# Minibinder design against Winogradskyella sediminis RidA

The target is the enamine deaminase RidA (YjgF/YER057c/UK114 family) from Winogradskyella sediminis.

Target sequence: MRPEVEKAYGYSHAVKIGNSIKISGAVSMDDKGNPTAIGDIEQQIKNCYDDLEKILNHYGCTFDDVIKEDIFTTDMAQMLEKSAYRAEIYKNGFPTGSWLEVKRLALPEFLVEIELEAHKVE

Starting binder sequence: SRRYLWIFQLYDEDGNLIEVYVLDVDDGSPDDREKLLDAMLKIAEILREFPGVRVRIVVVLIN

Predicted starting complex, target first:
Amino acid sequence: MRPEVEKAYGYSHAVKIGNSIKISGAVSMDDKGNPTAIGDIEQQIKNCYDDLEKILNHYGCTFDDVIKEDIFTTDMAQMLEKSAYRAEIYKNGFPTGSWLEVKRLALPEFLVEIELEAHKVE
Amino acid sequence: SRRYLWIFQLYDEDGNLIEVYVLDVDDGSPDDREKLLDAMLKIAEILREFPGVRVRIVVVLIN
């Protein structure tokens, strides 16, 4: 989580409501909100999942608790070619969701954004 | 394990649906996971060969 980025853009990275954790879309950025891994969708994908894992772990969850994943990319061909990494993320089951190609994300350097919802029953 | 339909919906530049590919994937099956990755790579090849084509992917749990 990046408190300075959250404050600057007026949003929260995640909200827990009951057993559901709703997580804002992750993009490849540093702690100051600057894009990273520019031009490298494979590294951007990995950076997204690194951030999402930290948020999930903060709420006592893992990727096994993810029930929905929406993926937004500016280059669907590259996203598909580099998507094998997701099998390492979702070893015990894929979430439901949608993958969409978009004209642009918040900054032109962002090639992928990944949004998750997790659910954990005690 | 769970079973999912992976639905690849291809559209032309005018927004017309021109092709639909559906893959039934048991996520506990290494063979099905490999077939899914192969399908993704084939769709990527289509998108590169025909740059005006768009794809929407929907993943639906079926049991």
């Amino acid at each position: 989580m990046r408190p300075e980025v959250e404050k600057a853009y007026g949003y929260s990275h995640a909200v827990k409501i009951g057993n559901s954790i709703k997580i804002s879309g992750a993009v490849s950025m540093d702690d100051k909100g600057n894009p990273t891994a520019i031009g490298d969708i494979e590294q951007q994908i990995k950076n997204c999942y690194d951030d999402l894992e930290k948020i999930l772990n903060h709420y006592g969850c893992t990727f096994d608790d993810v029930i929905k994943e929406d993926i937004f990319t500016t280059d669907m061909a590259q996203m598909l070619e580099k998507s094998a990494y997701r099998a390492e993320i979702y070893k015990n089951g894929f979430p439901t969701g949608s993958w969409l190609e978009v004209k642009r994300l918040a900054l032109p350097e962002f090639l992928v954004e990944i949004e998750l919802e997790a659910h954990k029953v005690e | 394990s769970r079973r999912y339909l992976w639905i690849f919906q291809l559209y032309d530049e005018d927004g017309n649906l021109i092709e639909v590919y559906v893959l039934d994937v048991d996520d506990g099956s290494p063979d099905d996971r490999e077939k899914l990755l192969d399908a993704m790579l084939k769709i990527a090849e289509i998108l590169r060969e025909f740059p005006g084509v768009r794809v929407r992917i929907v993943v639906v749990l079926i049991n």

Every structure and binding outcome here comes from computational prediction rather than measurement.

## 1. L36I

The binder bearing L36I is predicted to perform like the incumbent, which is the starting design. Either side chain reaches from the binder's first helix to F94, in a target loop, so the altered branching seems acceptable. Binder D27 loses its hydrogen bond to the F94 backbone without apparent cost. L36 stays.

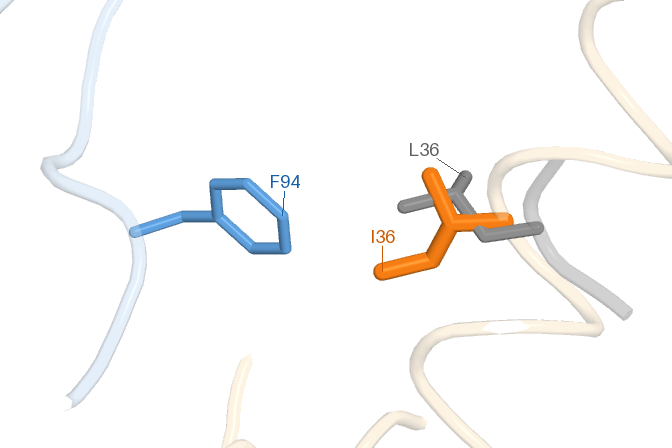
L36I beside target F94, with the old side chain in gray, the new one in orange and target residues in blue. The close-ups each come from a single predicted structure, whose polar contacts are dashed; a bond that most other predictions lack is treated as absent in the text.

## 2. Y4I+L41K

In this model, Y4I+L41K appears to leave binding no better or worse. In the binder's first strand, I4 still touches target F94 but lacks the tyrosine's hydrogen bond to its backbone. Binder R2 picks up such a bond, perhaps compensating. On the helix, position 41 and its neighbor A44 both lose contact with target E81, and the lysine forms no lasting salt bridge. Neither mutation is kept.

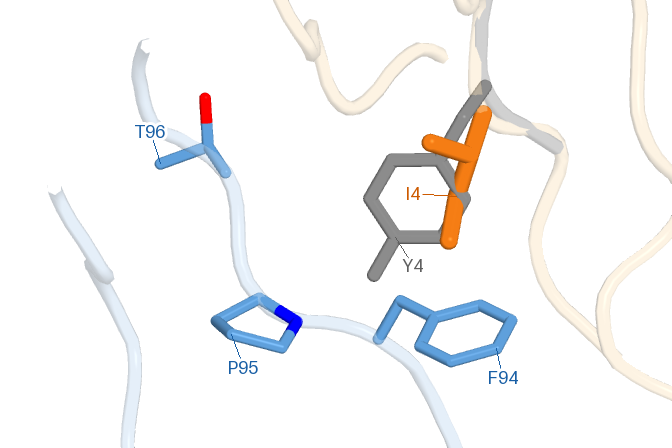
Y4I with target F94, P95 and T96.

## 3. V58I

The predicted takeaway for V58I is that binding holds steady. V58, in the binder's third strand, only grazes target G97 and S98, and isoleucine grazes just G97. An extra methylene apparently finds little to bury here, and the incumbent stands.

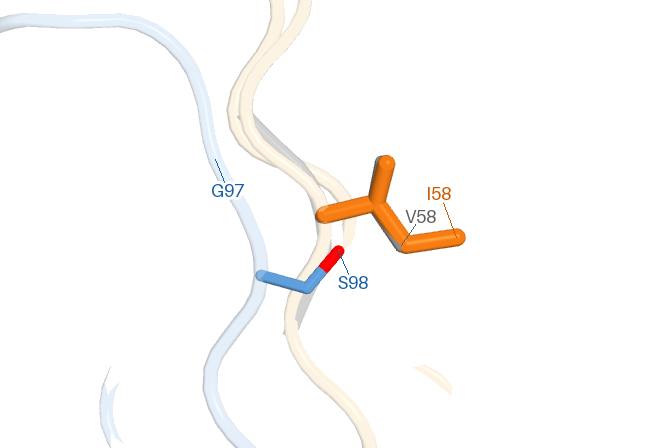
V58I alongside target G97 and S98.

## 4. W6Q+R48Q

Carrying W6Q+R48Q, the binder is expected to bind worse than the incumbent. In the incumbent, W6 on the first strand lies against target F94 and W99, while R48 on the helix touches target A77 and forms a salt bridge with E81. The mutant cannot be placed reliably, so its contacts are unknown. Losing the aromatic surface, the charge pair or both could be responsible. Both mutations are dropped.

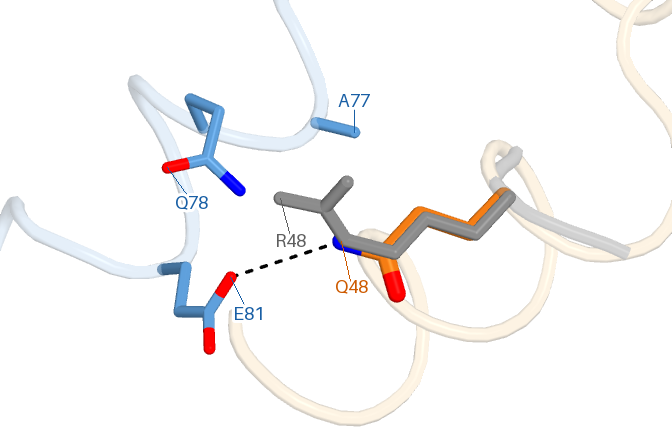
R48Q with target A77, Q78 and E81.

## 5. W6F+I57L

Introducing W6F+I57L raises the binder's predicted affinity. The smaller F6 ring keeps target F94 but no longer reaches W99. In the third strand, L57 preserves both the backbone hydrogen bond and the side-chain contact with target W99. Binder R33 gains a hydrogen bond to the target K91 backbone, while binder D27 loses its bond to F94 and binder V55 leaves target M76.

The reshaped hydrophobic side chains may seat the binder better, though neither can be credited alone. This mutant becomes the incumbent.

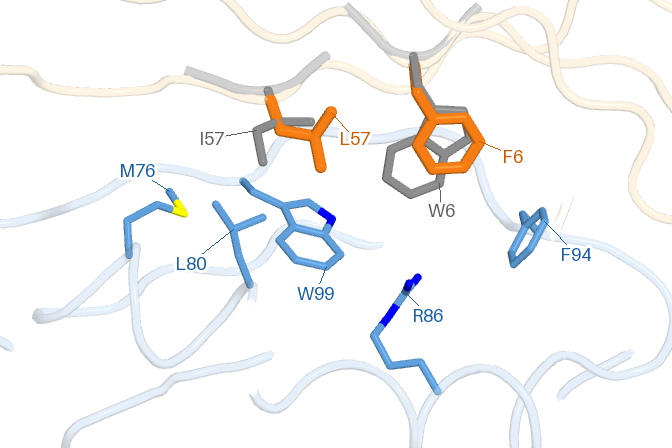
I57L and W6F among target M76, L80, R86, F94 and W99.

## 6. D27A

The binder bearing D27A outperforms the incumbent in the prediction. This loop position touches target G93 and F94 before and after, and binder Y4 now reaches G93 too. The aspartate had already lost its hydrogen bond, so alanine plausibly spares the cost of stripping water from an unpaired carboxylate. D27A is carried forward.

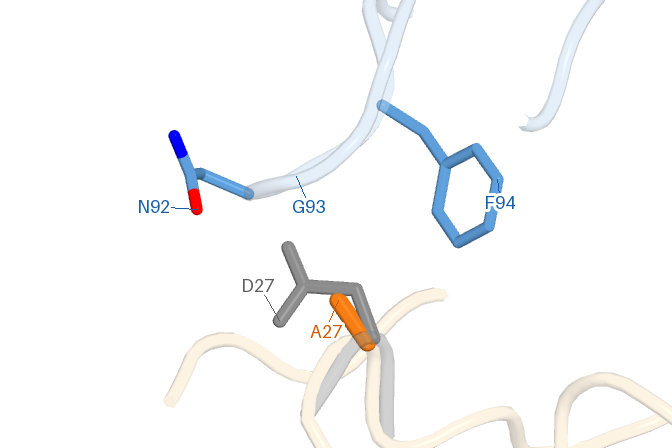
D27A next to target N92, G93 and F94.

## 7. R56E

In this model, R56E appears to make the binder better at binding the target. Arginine and glutamate both rest their aliphatic portions against target L100 from the third strand, and no salt bridge appears. The charge reversal may help through longer-range electrostatics, but the contacts do not explain the gain. E56 joins the incumbent.

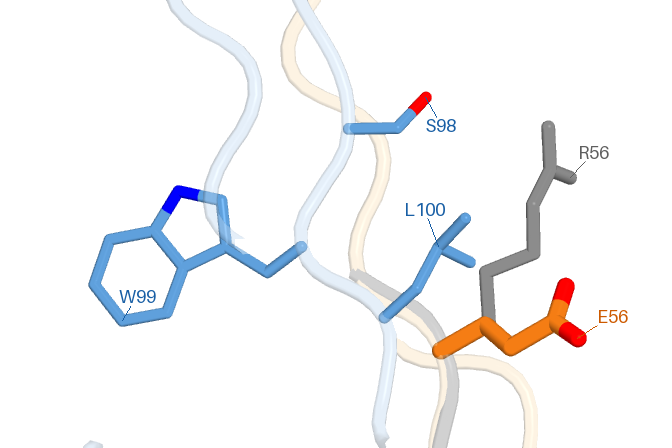
R56E with target S98, W99 and L100.

## 8. A27L+L41E

For A27L+L41E, the takeaway is that predicted binding deteriorates sharply. L27 still meets target G93 and F94, but binder R33 loses its hydrogen bonds to the target Y90 and K91 backbones and its contact with F94. Binder R2 gains a bond to the target N92 backbone, while E41 loses the leucine's contact with target E81.

The larger residue at 27 may crowd out R33, and E41 may be repelled by E81. The two effects cannot be separated, and both mutations are discarded.

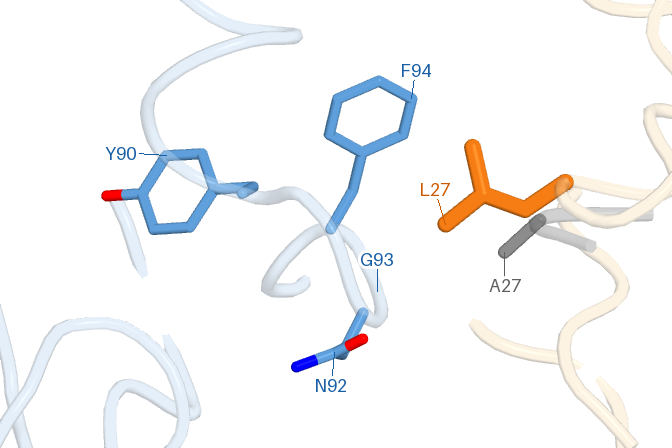
A27L with target Y90, N92, G93 and F94.

## 9. E56Q+L57F

Carrying E56Q+L57F, the binder is modelled as binding far worse than the incumbent. Q56 slips off target L100, and F57 touches target W99 but loses the backbone hydrogen bond to it. Binder A27, L36 and V59 also lose contact with target G93, F94 and T96, respectively. A ring too bulky for position 57 could be prying the paired strands apart, although E56Q may contribute. Neither is retained.

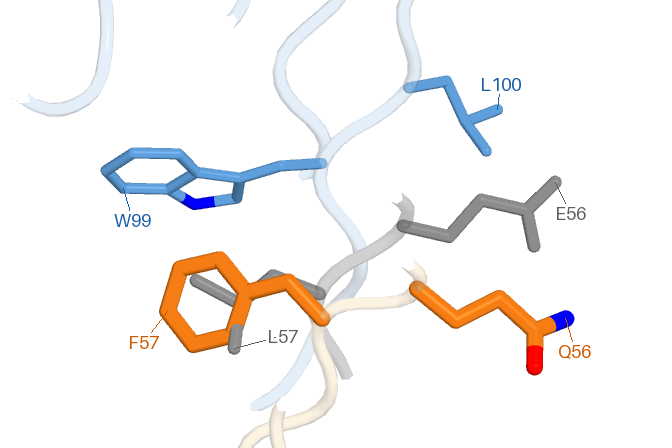
L57F and E56Q beside target W99 and L100.

## 10. R2K

Introducing R2K leaves predicted affinity about where it was. Neither residue makes a persistent target contact from this loop near the binder's N-terminus, and both are positive, so little change is unsurprising. R2 stays.

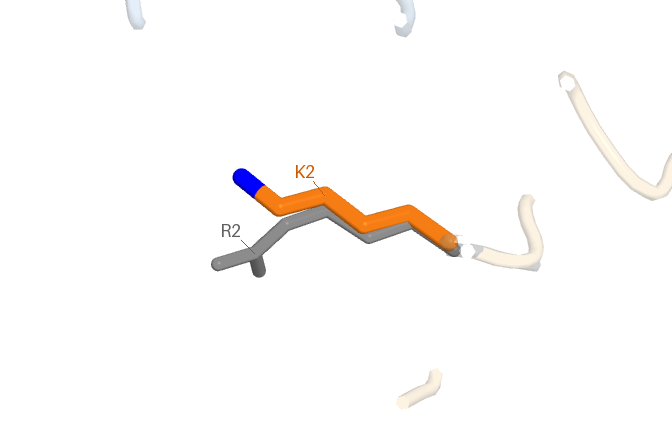
R2K, with no target residue near enough to be drawn.

## 11. Y4W

The binder bearing Y4W is computed to perform like the incumbent. Tryptophan reproduces the tyrosine's contacts with target G93 and F94 and its hydrogen bond to the F94 backbone, consistent with both being aromatic donors. Binder V59 loses contact with target T96. The larger ring brings no evident benefit, and Y4 remains.

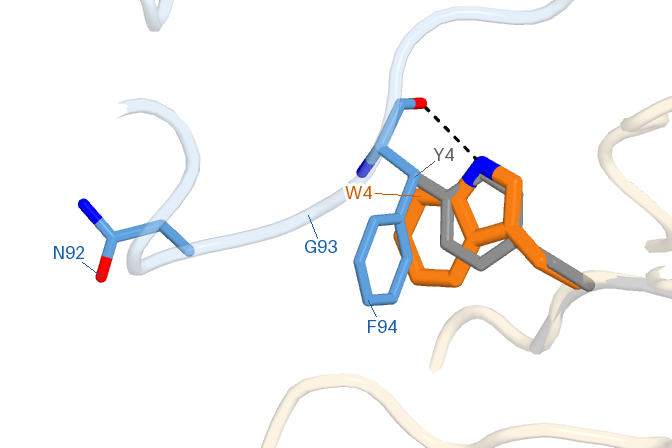
Y4W with target N92, G93 and F94.

## 12. L36F+A44S

In this model, L36F+A44S appears to leave the binder much worse at binding. Both positions lie on the first helix. F36 loses the contact with target F94 that leucine and isoleucine each made. S44 still touches target A77 and E81 and adds a hydrogen bond to the A77 backbone.

The ring may not fit at 36, or a hydroxyl may be costly between closely packed helices. The new hydrogen bond does not rescue the pair, which is dropped.

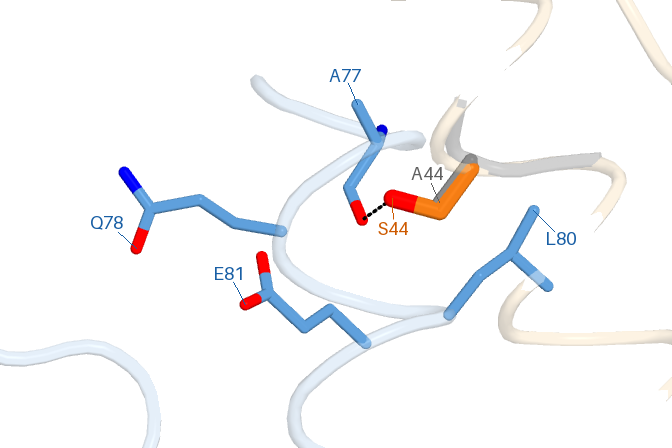
A44S with target A77, Q78, L80 and E81.

## 13. L47A+V59A

The computed takeaway for L47A+V59A is a large deterioration in binding. A47 on the helix still touches target M76 and A77. In the third strand, A59 merely brushes target F94, P95 and T96, losing the valine's firmer T96 contact and its backbone hydrogen bond to target G97.

The binder also moves. Its F8, R33 and A44 find target W99, A87 and L80, respectively, but its A27 leaves target G93, its E56 leaves target L100, and the salt bridge from its R54 to target E101 breaks. Trimming these side chains probably removes bulk that holds the binder in register. The incumbent stands.

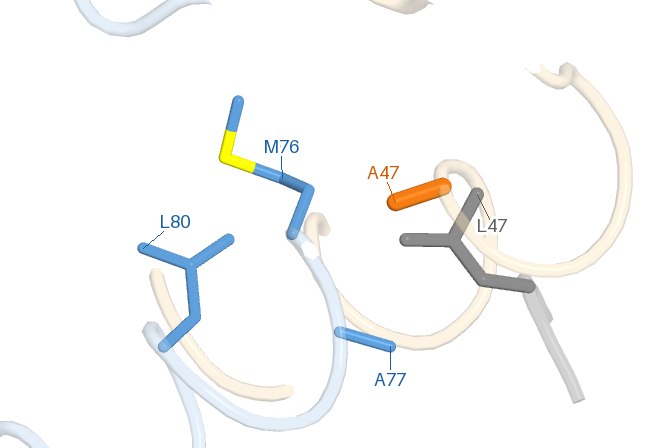
L47A with target M76, A77 and L80.

## 14. L10F+E56R

Carrying L10F+E56R, the binder is predicted to bind like the incumbent. Position 10, in the first strand, has no sustained target contact with either residue, and R56 touches target L100 as glutamate does. Since R56E helped on its own, F10 may be offsetting the reversion, but the contacts offer no mechanism. The pair is not adopted.

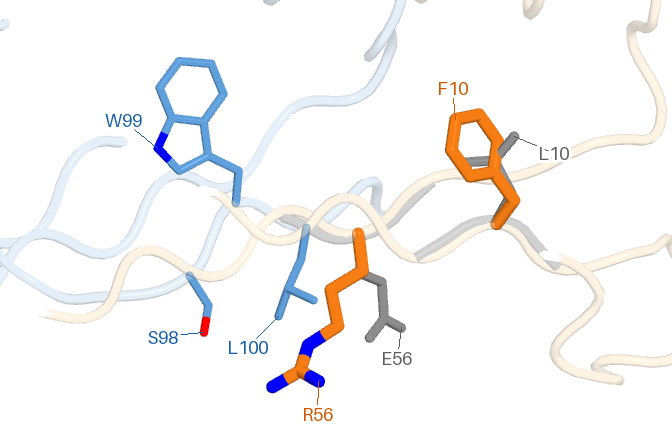
E56R and L10F, shown with target S98, W99 and L100.

## 15. L57V+V58H

Introducing L57V+V58H keeps the computed affinity roughly level. V57 retains the backbone hydrogen bond and side-chain contact with target W99. H58 forms a hydrogen bond to target S98, which valine's side chain cannot do, while binder A27 loses target G93. A polar gain at 58 might balance a smaller hydrophobe at 57, or both changes might be neutral. The incumbent is unchanged.

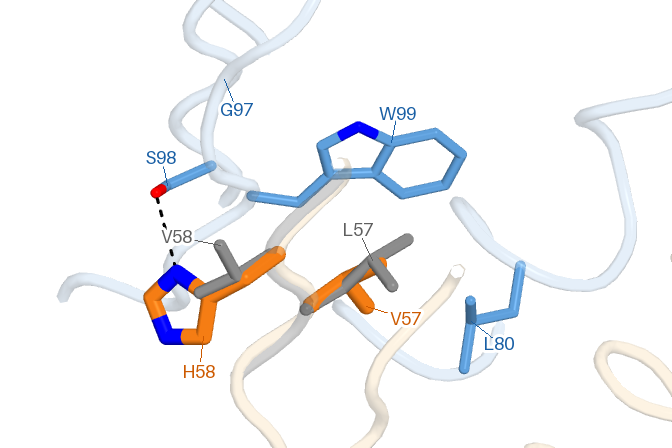
L57V and V58H with target L80, G97, S98 and W99.

## 16. E56Q+V58W

The binder bearing E56Q+V58W is predicted to underperform the incumbent. Q56 keeps the contact with target L100, and W58, for all its size, only skims target G97 and S98 as valine does. The contacts leave the decline unexplained, though the lost negative charge or an exposed indole could play a part. Neither mutation is kept.

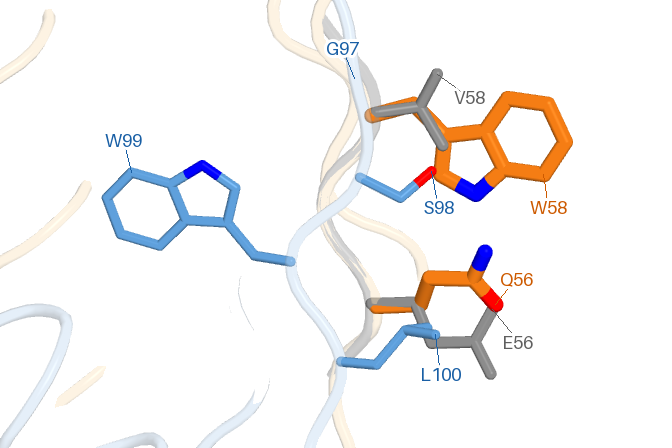
E56Q and V58W alongside target G97, S98, W99 and L100.

## 17. L57T

In this model, L57T appears to weaken binding greatly. Threonine keeps the backbone hydrogen bond and contact with target W99, which binder F6 and V59 now touch as well. However, binder A27 loses target G93 and binder L36 loses target F94.

The similarly shaped valine was tolerated, albeit alongside H58, so the likely problem is a hydroxyl in a hydrophobic site. Intact strand pairing does not seem to be enough. L57 stays.

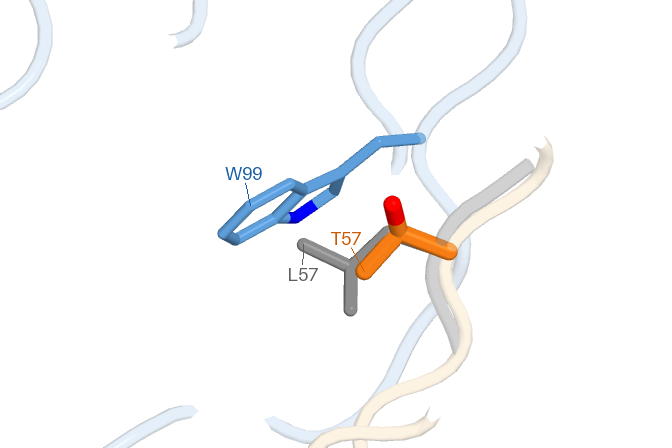
L57T against target W99.

## 18. R54S+L57I

The takeaway for R54S+L57I is that modelled binding deteriorates. In the third strand, S54 loses the arginine's salt bridge to target E101. I57 keeps the backbone bond and contact with target W99 and also reaches target L80, as does binder A44, while binder A27 loses target G93. The missing charge pair is a plausible cause, but this mutant also undoes part of the favorable W6F+I57L. Both mutations are set aside.

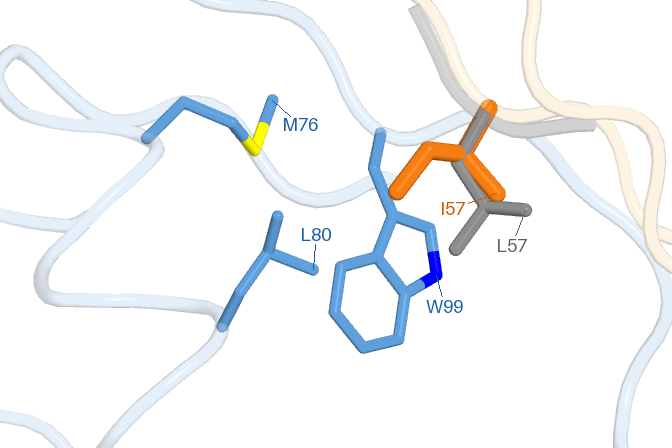
L57I with target M76, L80 and W99.

## 19. L10F+V58H

Carrying L10F+V58H, the binder is expected to bind better than the incumbent. H58 again trades valine's glancing contact for a hydrogen bond to target S98, this time with L57 beside it. F10 stays out of steady reach of the target, so any contribution is presumably indirect. The hydrogen bond is the visible explanation, but each mutation was previously part of a neutral pair and neither was tested alone. Both are adopted.

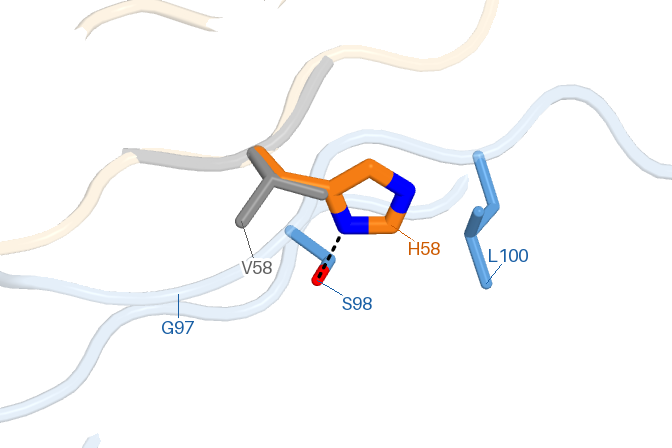
V58H with target G97, S98 and L100.

## The best design and what the target wants

The best design carries W6F+L10F+D27A+R56E+I57L+V58H. It is predicted to bind far better than the starting design, with a confidently modelled interface.

Final binder sequence: SRRYLFIFQFYDEDGNLIEVYVLDVDAGSPDDREKLLDAMLKIAEILREFPGVRVELHVVLIN

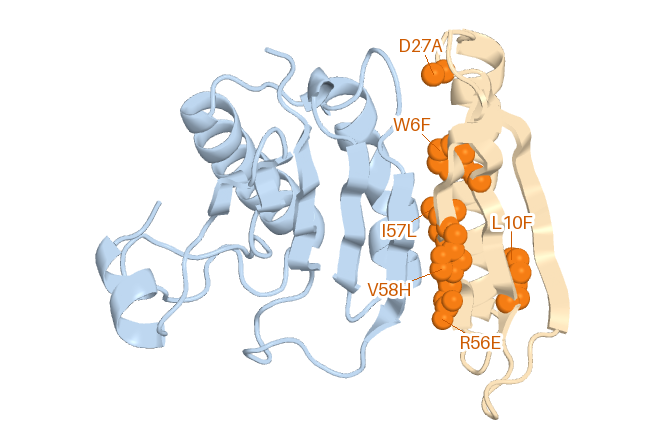
The whole final complex, with the target in pale blue, the binder in pale orange and side chains that differ from the start as orange spheres.

Along the target strand from T96 to E101, the predictions favor backbone pairing through binder positions 57 and 59, supported by aliphatic side chains. Leucine suits 57, next to target W99, whereas threonine there is strongly disfavored and phenylalanine appears in a mutant that loses the pairing. The favored neighbors are V59, H58 to hydrogen bond with target S98, E56 against target L100, and R54 opposite target E101.

At the target loop, the predictions favor enclosing F94 with binder Y4, F6, V25, A27 and L36, while binder R33 bonds to the target Y90 and K91 backbones. Position 4 accepts tyrosine or tryptophan, 36 accepts leucine or isoleucine, and 27 does better with alanine than with an unpaired aspartate.

Against the target helix from M76 to A84, the favored design presents a hydrophobic face of L37, M40, L41, I43, A44 and L47, with R48 pairing with target E81. Support for these residues is less direct, since none was mutated alone.

Beyond a hydroxyl at 57, the predictions caution against added bulk at binder positions 27, 36, 57 and 58, polar replacements at 6 and 44, an acid at 41, alanine at 47 and 59, and removal of the arginines at 48 and 54. These warnings come from double mutants, so in each case the accompanying mutation may bear some or all of the cost.